# Tuning a nanobody against a GYD domain protein

The target is a GYD domain-containing protein from Gammaproteobacteria. Its site pairs a helix bearing G22, R23, L25, E26 and Q30 with a neighboring strand that runs from S37 to G41.

Target sequence: MAEYIVLCRFSSETLYSFSDLGRRLEAKMQALAPEVSIRAGYALLGPYDMLYFIDAPDHSAAIQAAMVMRSLGHQHTEVWPVVKAVDFMPLADRFFEQCRQYDQQIDVALEESFPASDPPAWTGCTLT

Starting nanobody: EVQLVESGGGLVQAGGSLRLSCAASGRTDGILSMGWFRQAPGKERTFVARINWETGDAYYADSVKGRFTISRDNAKNTVYLQMNSLKPEDTAIYYCAAFVDLGFEFGWLYWGQGTQVTVSS

Here is the predicted structure of the unmutated complex.
């Protein structure tokens, strides 16, 4: 199981039936994307109209959920895979250690190539 | 708001059976479905079974199909989980949940405190 965020915009027609959206979505998801669970759905007051937190076994199931939402008047759907912050931090630490090692490699190479001058400005592991 | 209270958990040998109950109280008129989720030690909470409150249509996780049966008693606002042919991997805290529509918010918004099920080999 993996977590996904789904952001949606309504057509104007969908706004007229908004009060029944929860029932219609639950029923159609159960029929057409039964592996997906809607943890919560929220109406938004910004450029998107709905935010959903869903659980799905894989990307294919998450896409099926987005298709169900599109069939209910959700336009401009975006599906965002979620990585928990606790799982992200070790990846970031490994990257920064690799960056330090790369910078050291470049410094050694530049000392061998440019013994009397400053390193070129393009050297180093710069995050952009 | 909805309060959910689970009961019926316990210790059982592999191959045995248990029946869980969950009573809903409070503002229950917004409930669209009720269901069961479980959480094994060190694992994420996972879906087990759900039942549509109006139609009685039930859905099951693949790992429990054919062994577990969800049912409802609308008069008592109660959902049941009959668990047969239990396996050690069914050991978890079982949570009752309600899928509700509050207007601006909907989903599995209300949860019980959980009941422990332990299956020994």
């Amino acid at each position: 199981m993996a977590e996904y965020i789904v952001l949606c915009r309504f057509s104007s027609e969908t706004l007229y039936s908004f009060s029944d959206l929860g029932r219609r979505l639950e029923a159609k998801m159960q029929a057409l994307a039964p592996e997906v669970s809607i943890r919560a759905g929220y109406a938004l007051l910004g450029p998107y109209d709905m935010l959903y937190f869903i659980d799905a076994p894989d990307h294919s199931a998450a896409i099926q959920a987005a298709m169900v939402m599109r069939s209910l008047g959700h336009q401009h759907t975006e599906v965002w895979p979620v990585v928990k912050a606790v799982d992200f931090m070790p990846l970031a630490d490994r990257f920064f250690e690799q960056c330090r090692q790369y910078d050291q490699q470049i410094d050694v190479a530049l000392e061998e190539s440019f013994p009397a001058s400053d390193p070129p400005a393009w050297t180093g592991c710069t995050l952009t | 708001e909805v309060q959910l209270v689970e009961s019926g958990g316990g210790l059982v040998q592999a191959g045995g059976s248990l029946r869980l109950s969950c009573a809903a109280s409070g503002r229950t008129d917004g409930i669209l479905s009720m269901g069961w989720f479980r959480q094994a030690p060190g694992k994420e909470r996972t879906f087990v079974a759900r039942i549509n409150w109006e139609t009685g249509d039930a859905y099951y996780a693949d790992s429990v199909k054919g062994r577990f049966t969800i049912s409802r008693d609308n008069a008592k606002n109660t959902v049941y989980l009959q668990m047969n042919s239990l396996k050690p991997e069914d050991t978890a805290i079982y949570y009752c949940a309600a899928f509700v529509d509050l207007g601006f918010e909907f989903g599995w918004l209300y949860w019980g405190q959980g009941t422990q099920v332990t299956v020994s080999s």

All structures and binding outcomes here are computational predictions, not experimental measurements. Residues are numbered sequentially along each chain, without an antibody numbering scheme. Each step is compared with the current lead, initially the starting nanobody.

## CDR3 between helix and strand

Q: The binder's L109 rests against target A40. What does L to R at position 109 do?

A: Predicted binding is improved, and this becomes the current lead. R109 still touches A40. Binder F106 gains target I38 but loses M50, and binder E105 leaves target Y42. These contacts do not clearly explain the gain.

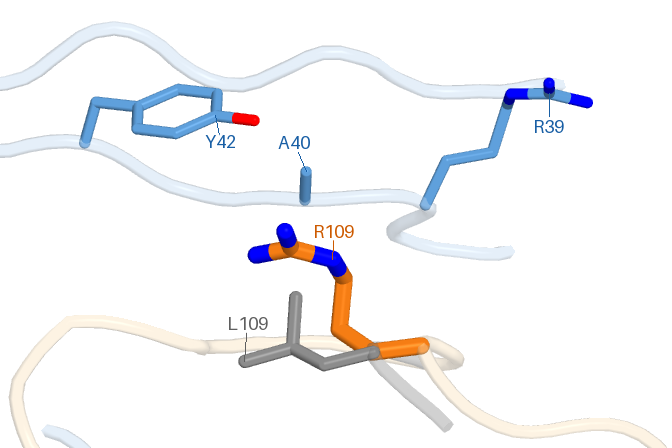
L to R at position 109 near target R39, A40 and Y42, with the old side chain gray, the new one orange and the target's residues blue. In every panel, a dashed line is a polar contact in that particular model; some don't hold up in repeat predictions, and the text doesn't count them.

Q: Binder F106 contacts target G22, L25, I38 and Y52, and its backbone hydrogen-bonds to that of G41. How does F to L at position 106 fare?

A: It reduces predicted binding. Leucine keeps the contact and backbone bond with G41 but loses the rest, probably because it cannot span the patch that the ring covers.

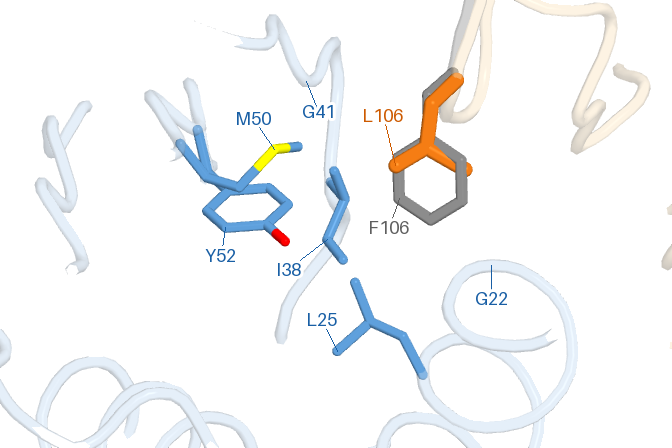
F to L at position 106, with target G22, L25, I38, G41, M50 and Y52.

Q: Binder F99 lies against target E26 and I38. What follows from F to Q at position 99?

A: Predicted binding is greatly reduced, and the model cannot place the nanobody reliably. In this lead, the ring may supply needed nonpolar contact with I38.

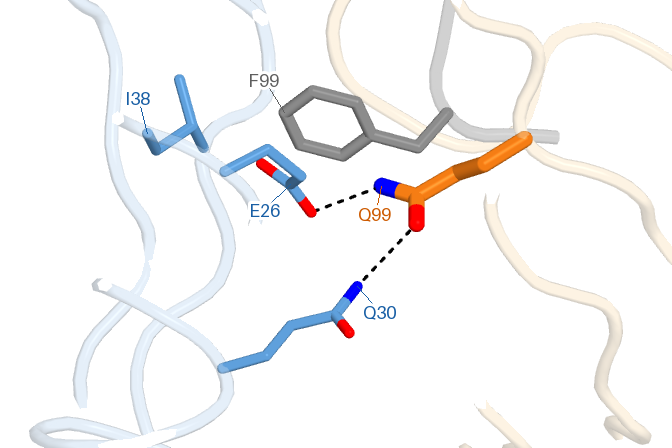
F to Q at position 99, with target E26, Q30 and I38.

Q: What about F to K at position 99, putting a positive charge where the ring meets target E26 and I38?

A: Again predicted binding is sharply reduced, with no dependable pose. Any attraction to E26 apparently fails to make up for the ring.

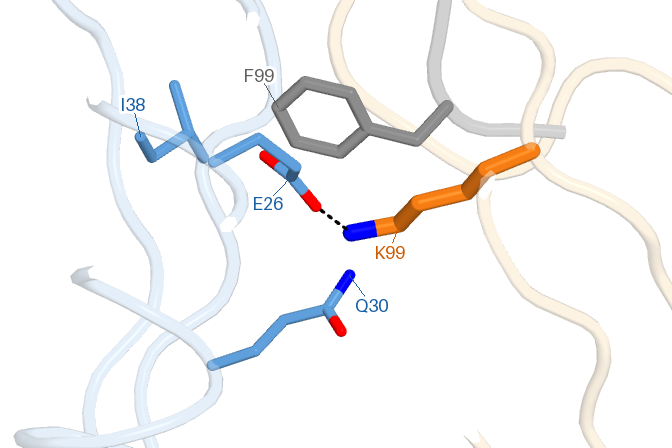
F to K at position 99 beside target E26, Q30 and I38.

Q: Binder F106 still covers the patch around target L25, I38 and Y52. What happens with F to E at position 106?

A: The result is a large reduction in predicted binding and an uncertain pose. Burying a carboxylate on this mostly nonpolar surface is likely costly.

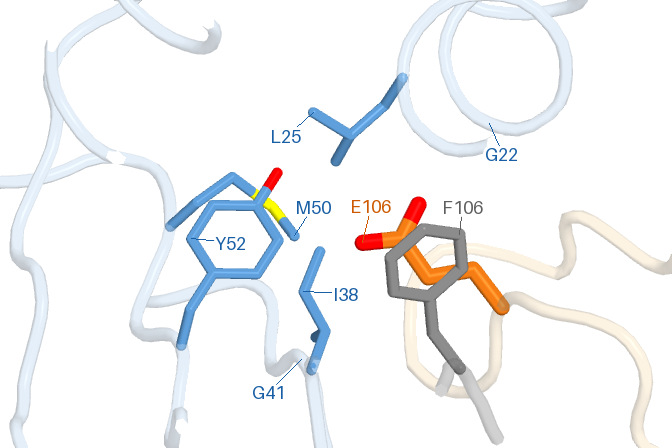
F to E at position 106 among target G22, L25, I38, G41, M50 and Y52.

## CDR1 and its neighbors

Q: Binder S33 hydrogen-bonds to target E26. What is the effect of S to R at position 33?

A: Predicted binding is much reduced, and no convincing complex emerges. Arginine could pair with glutamate in principle, but it may be too bulky this close to the helix.

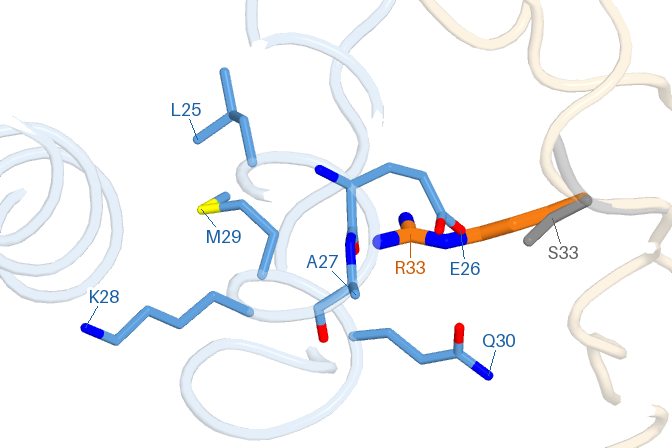
S to R at position 33, overlaid on the lead's pose, with target residues L25 through Q30.

Q: Besides S33's bond to target E26, binder Y59 touches target P34, while binder W108 touches target S37 and pairs with the backbone of I38. What comes of combining S to L at position 33, Y to F at position 59 and W to D at position 108?

A: Together they greatly reduce predicted binding and leave the pose unresolved. Leucine cannot make serine's hydrogen bond, but no single substitution can be blamed.

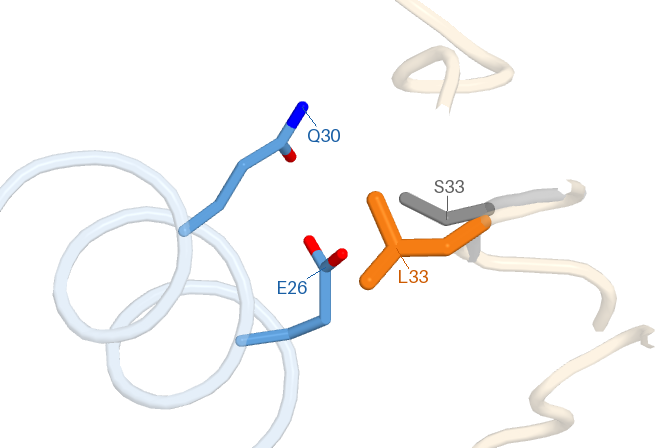
S to L at position 33, overlaid on the lead's pose, with target E26 and Q30.

## CDR3 along the strand

Q: Binder R109 sits against target A40. How does R to Y at position 109 compare?

A: Predicted binding is steeply reduced, with no trustworthy placement. Leucine and arginine both yield a modelled complex, so the rigid ring may be a poor fit.

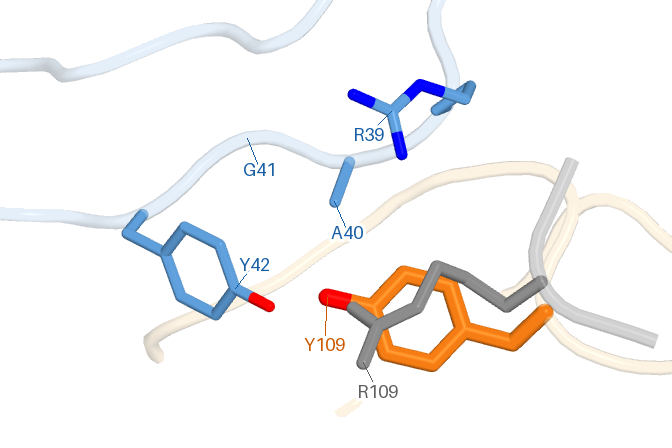
R to Y at position 109, with target R39, A40, G41 and Y42.

Q: Binder W108 contacts target S37 and the backbone of I38. What does W to L at position 108 do?

A: Predicted binding is reduced, and the pose becomes doubtful. Tryptophan's broad ring may help seat the loop as it lies in this lead.

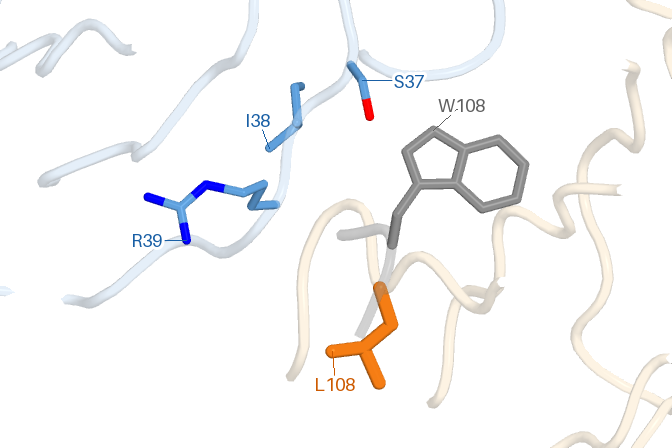
W to L at position 108, with target S37, I38 and R39.

Q: Binder F106 reaches from target G22 and L25 across to I38, G41 and Y52. What about F to I at position 106?

A: This substitution greatly reduces predicted binding, and the model settles on no clear pose. With leucine also falling short, the patch seems to need a ring's size and shape as well as hydrophobicity.

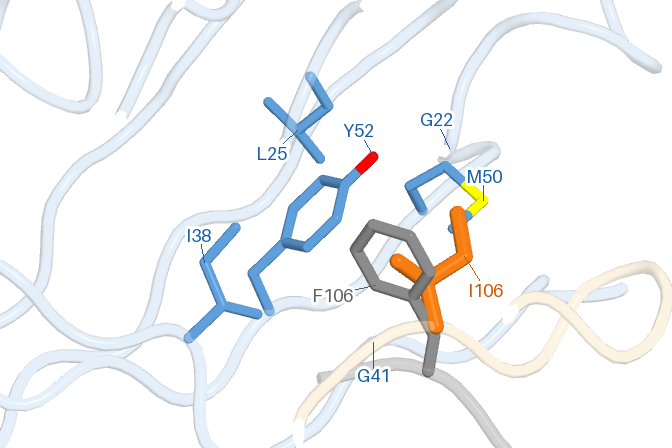
F to I at position 106, with target G22, L25, I38, G41, M50 and Y52.

Q: Binder E105 has no consistent target partner, G107 grazes target I38 and R39, and W108 lies along target S37 and I38. What follows from E to K at position 105, G to I at position 107 and W to E at position 108 together?

A: Predicted binding is improved, and all three carry into the current lead. The pose shifts. I107 nestles against target G22, L25 and I38 and bonds to the backbone of G41. E108 only brushes target R39, and K105 has no regular partner. Binder F47 gains target P34 and E35, while binder F99 loses I38 and F106 loses L25. The new isoleucine packing is a plausible contributor, though this step cannot separate the three.

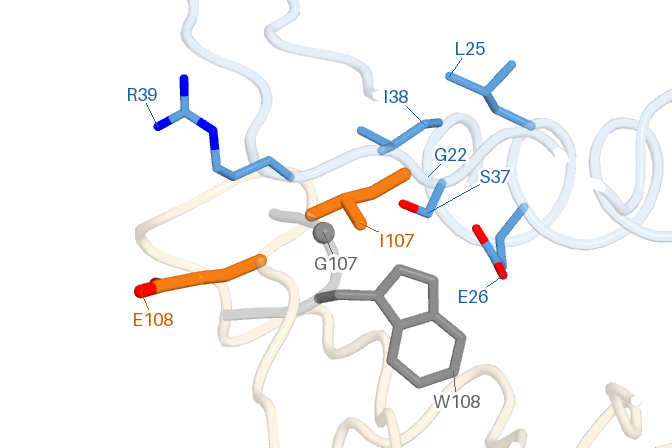
G to I at position 107 and W to E at position 108, with target G22, L25, E26, S37, I38 and R39.

Q: Binder I107 now touches target G22, L25, I38 and G41. What happens with I to A at position 107?

A: Predicted binding is greatly reduced, and the pose is no longer reliable. This suggests that the shifted arrangement depends on isoleucine filling the space between helix and strand.

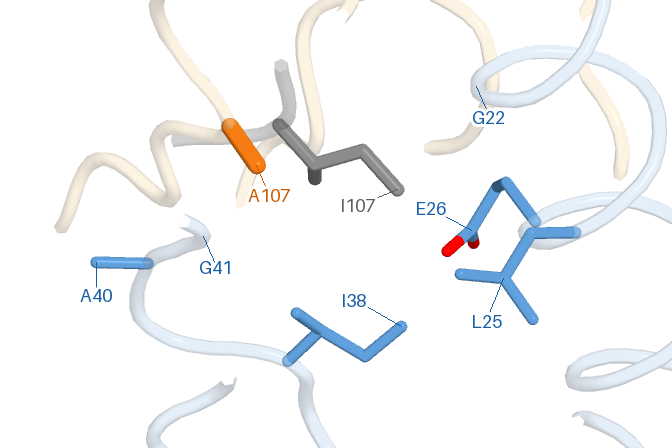
I to A at position 107, with target G22, L25, E26, I38, A40 and G41.

Q: Binder F99 now lies against target E26 and S37. How does F to Q at position 99 fare in this setting?

A: This time predicted binding is improved, and Q99 joins the current lead. It keeps the E26 contact and hydrogen-bonds to the backbone of target I38, while binder S33 gains target Q30. With I107 covering I38, the ring is probably dispensable, freeing this position for a polar contact.

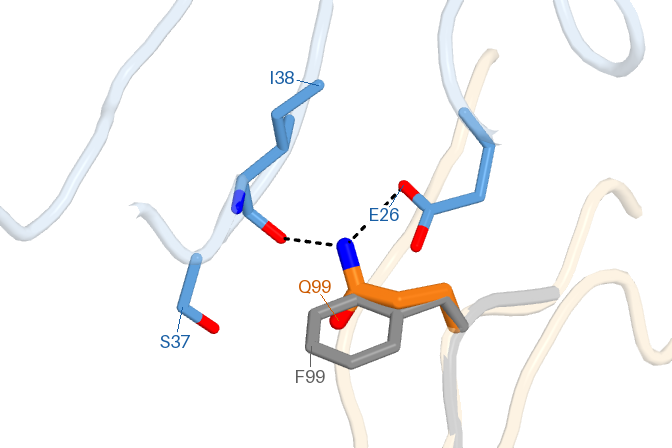
F to Q at position 99, with target E26, S37 and I38.

## CDR2 and the edges of the site

Q: Binder E54 forms a salt bridge with target R23. What is the effect of E to Q at position 54?

A: Predicted binding is essentially unchanged, so the current lead keeps E54. Glutamine only skims R23. The salt bridge seems to add little, perhaps because water competes for both charges.

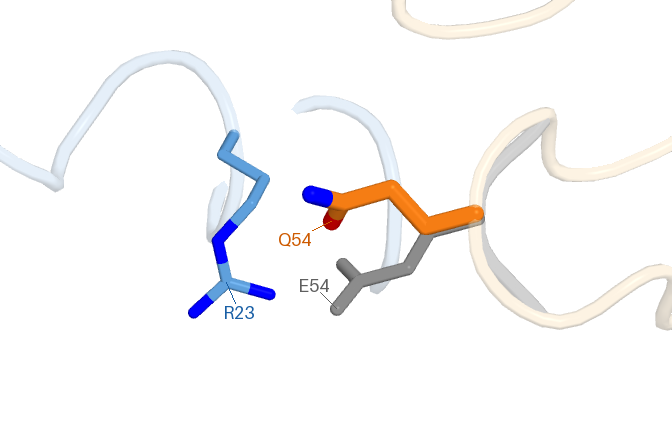
E to Q at position 54 beside target R23.

Q: Binder N52 makes a backbone hydrogen bond with target Q30, and Y59 touches target Q30 and A31. Binder R109 now hydrogen-bonds to target S37, pairs with the backbone of R39 despite their like charges, and forms a salt bridge with D55. What comes of N to F at position 52, Y to M at position 59 and R to K at position 109?

A: The combination sharply reduces predicted binding and gives no credible pose. Phenylalanine may crowd the helix, or lysine may miss some of arginine's hydrogen bonds, but the effects cannot be separated.

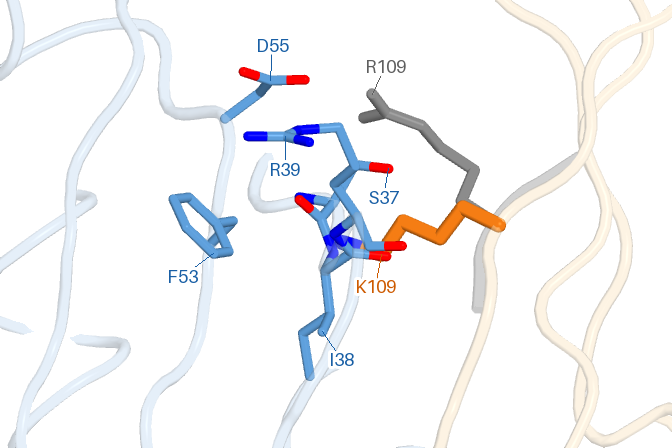
R to K at position 109, overlaid on the lead's pose, with target S37, I38, R39, F53 and D55.

## The whole interface

The best design carries Q99, K105, I107, E108 and R109. Its predicted binding is greatly improved over the start, although its modelled interface is only moderately confident.

Final nanobody: EVQLVESGGGLVQAGGSLRLSCAASGRTDGILSMGWFRQAPGKERTFVARINWETGDAYYADSVKGRFTISRDNAKNTVYLQMNSLKPEDTAIYYCAAQVDLGFKFIERYWGQGTQVTVSS

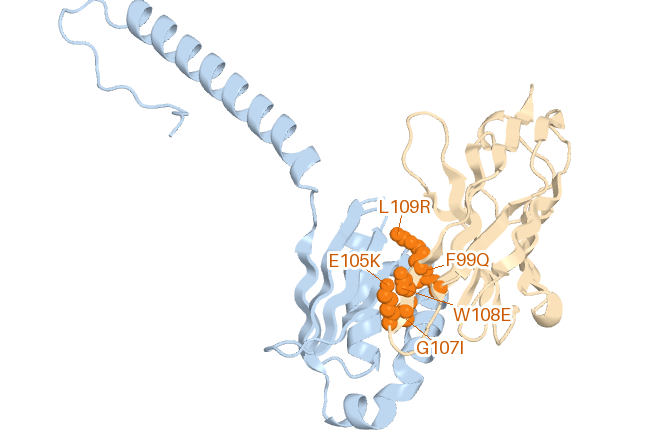
The final complex, with the target pale blue, the binder pale orange and the side chains that differ from the start as orange spheres.

The predictions favor a CDR3 that covers the nonpolar surface between the target's helix and strand while pairing with the strand's backbone. Binder position 106 does best with phenylalanine, against target L21, G22, M50 and Y52. Position 107 needs hydrophobic bulk in the final pose, with isoleucine against target G22 and I38. Both bond to the backbone of G41.

Around that core, the model favors polar contacts: binder R109 reaching target S37 and D55, a small hydrogen-bonding S33 facing target E26, and Q99 bonding to the backbone of target I38. That glutamine helps only after the substitutions at 105, 107 and 108. The charge at binder position 54 matters little.

The predictions argue against aliphatic or acidic replacements at 106, shrinking I107, arginine at 33 and tyrosine at 109.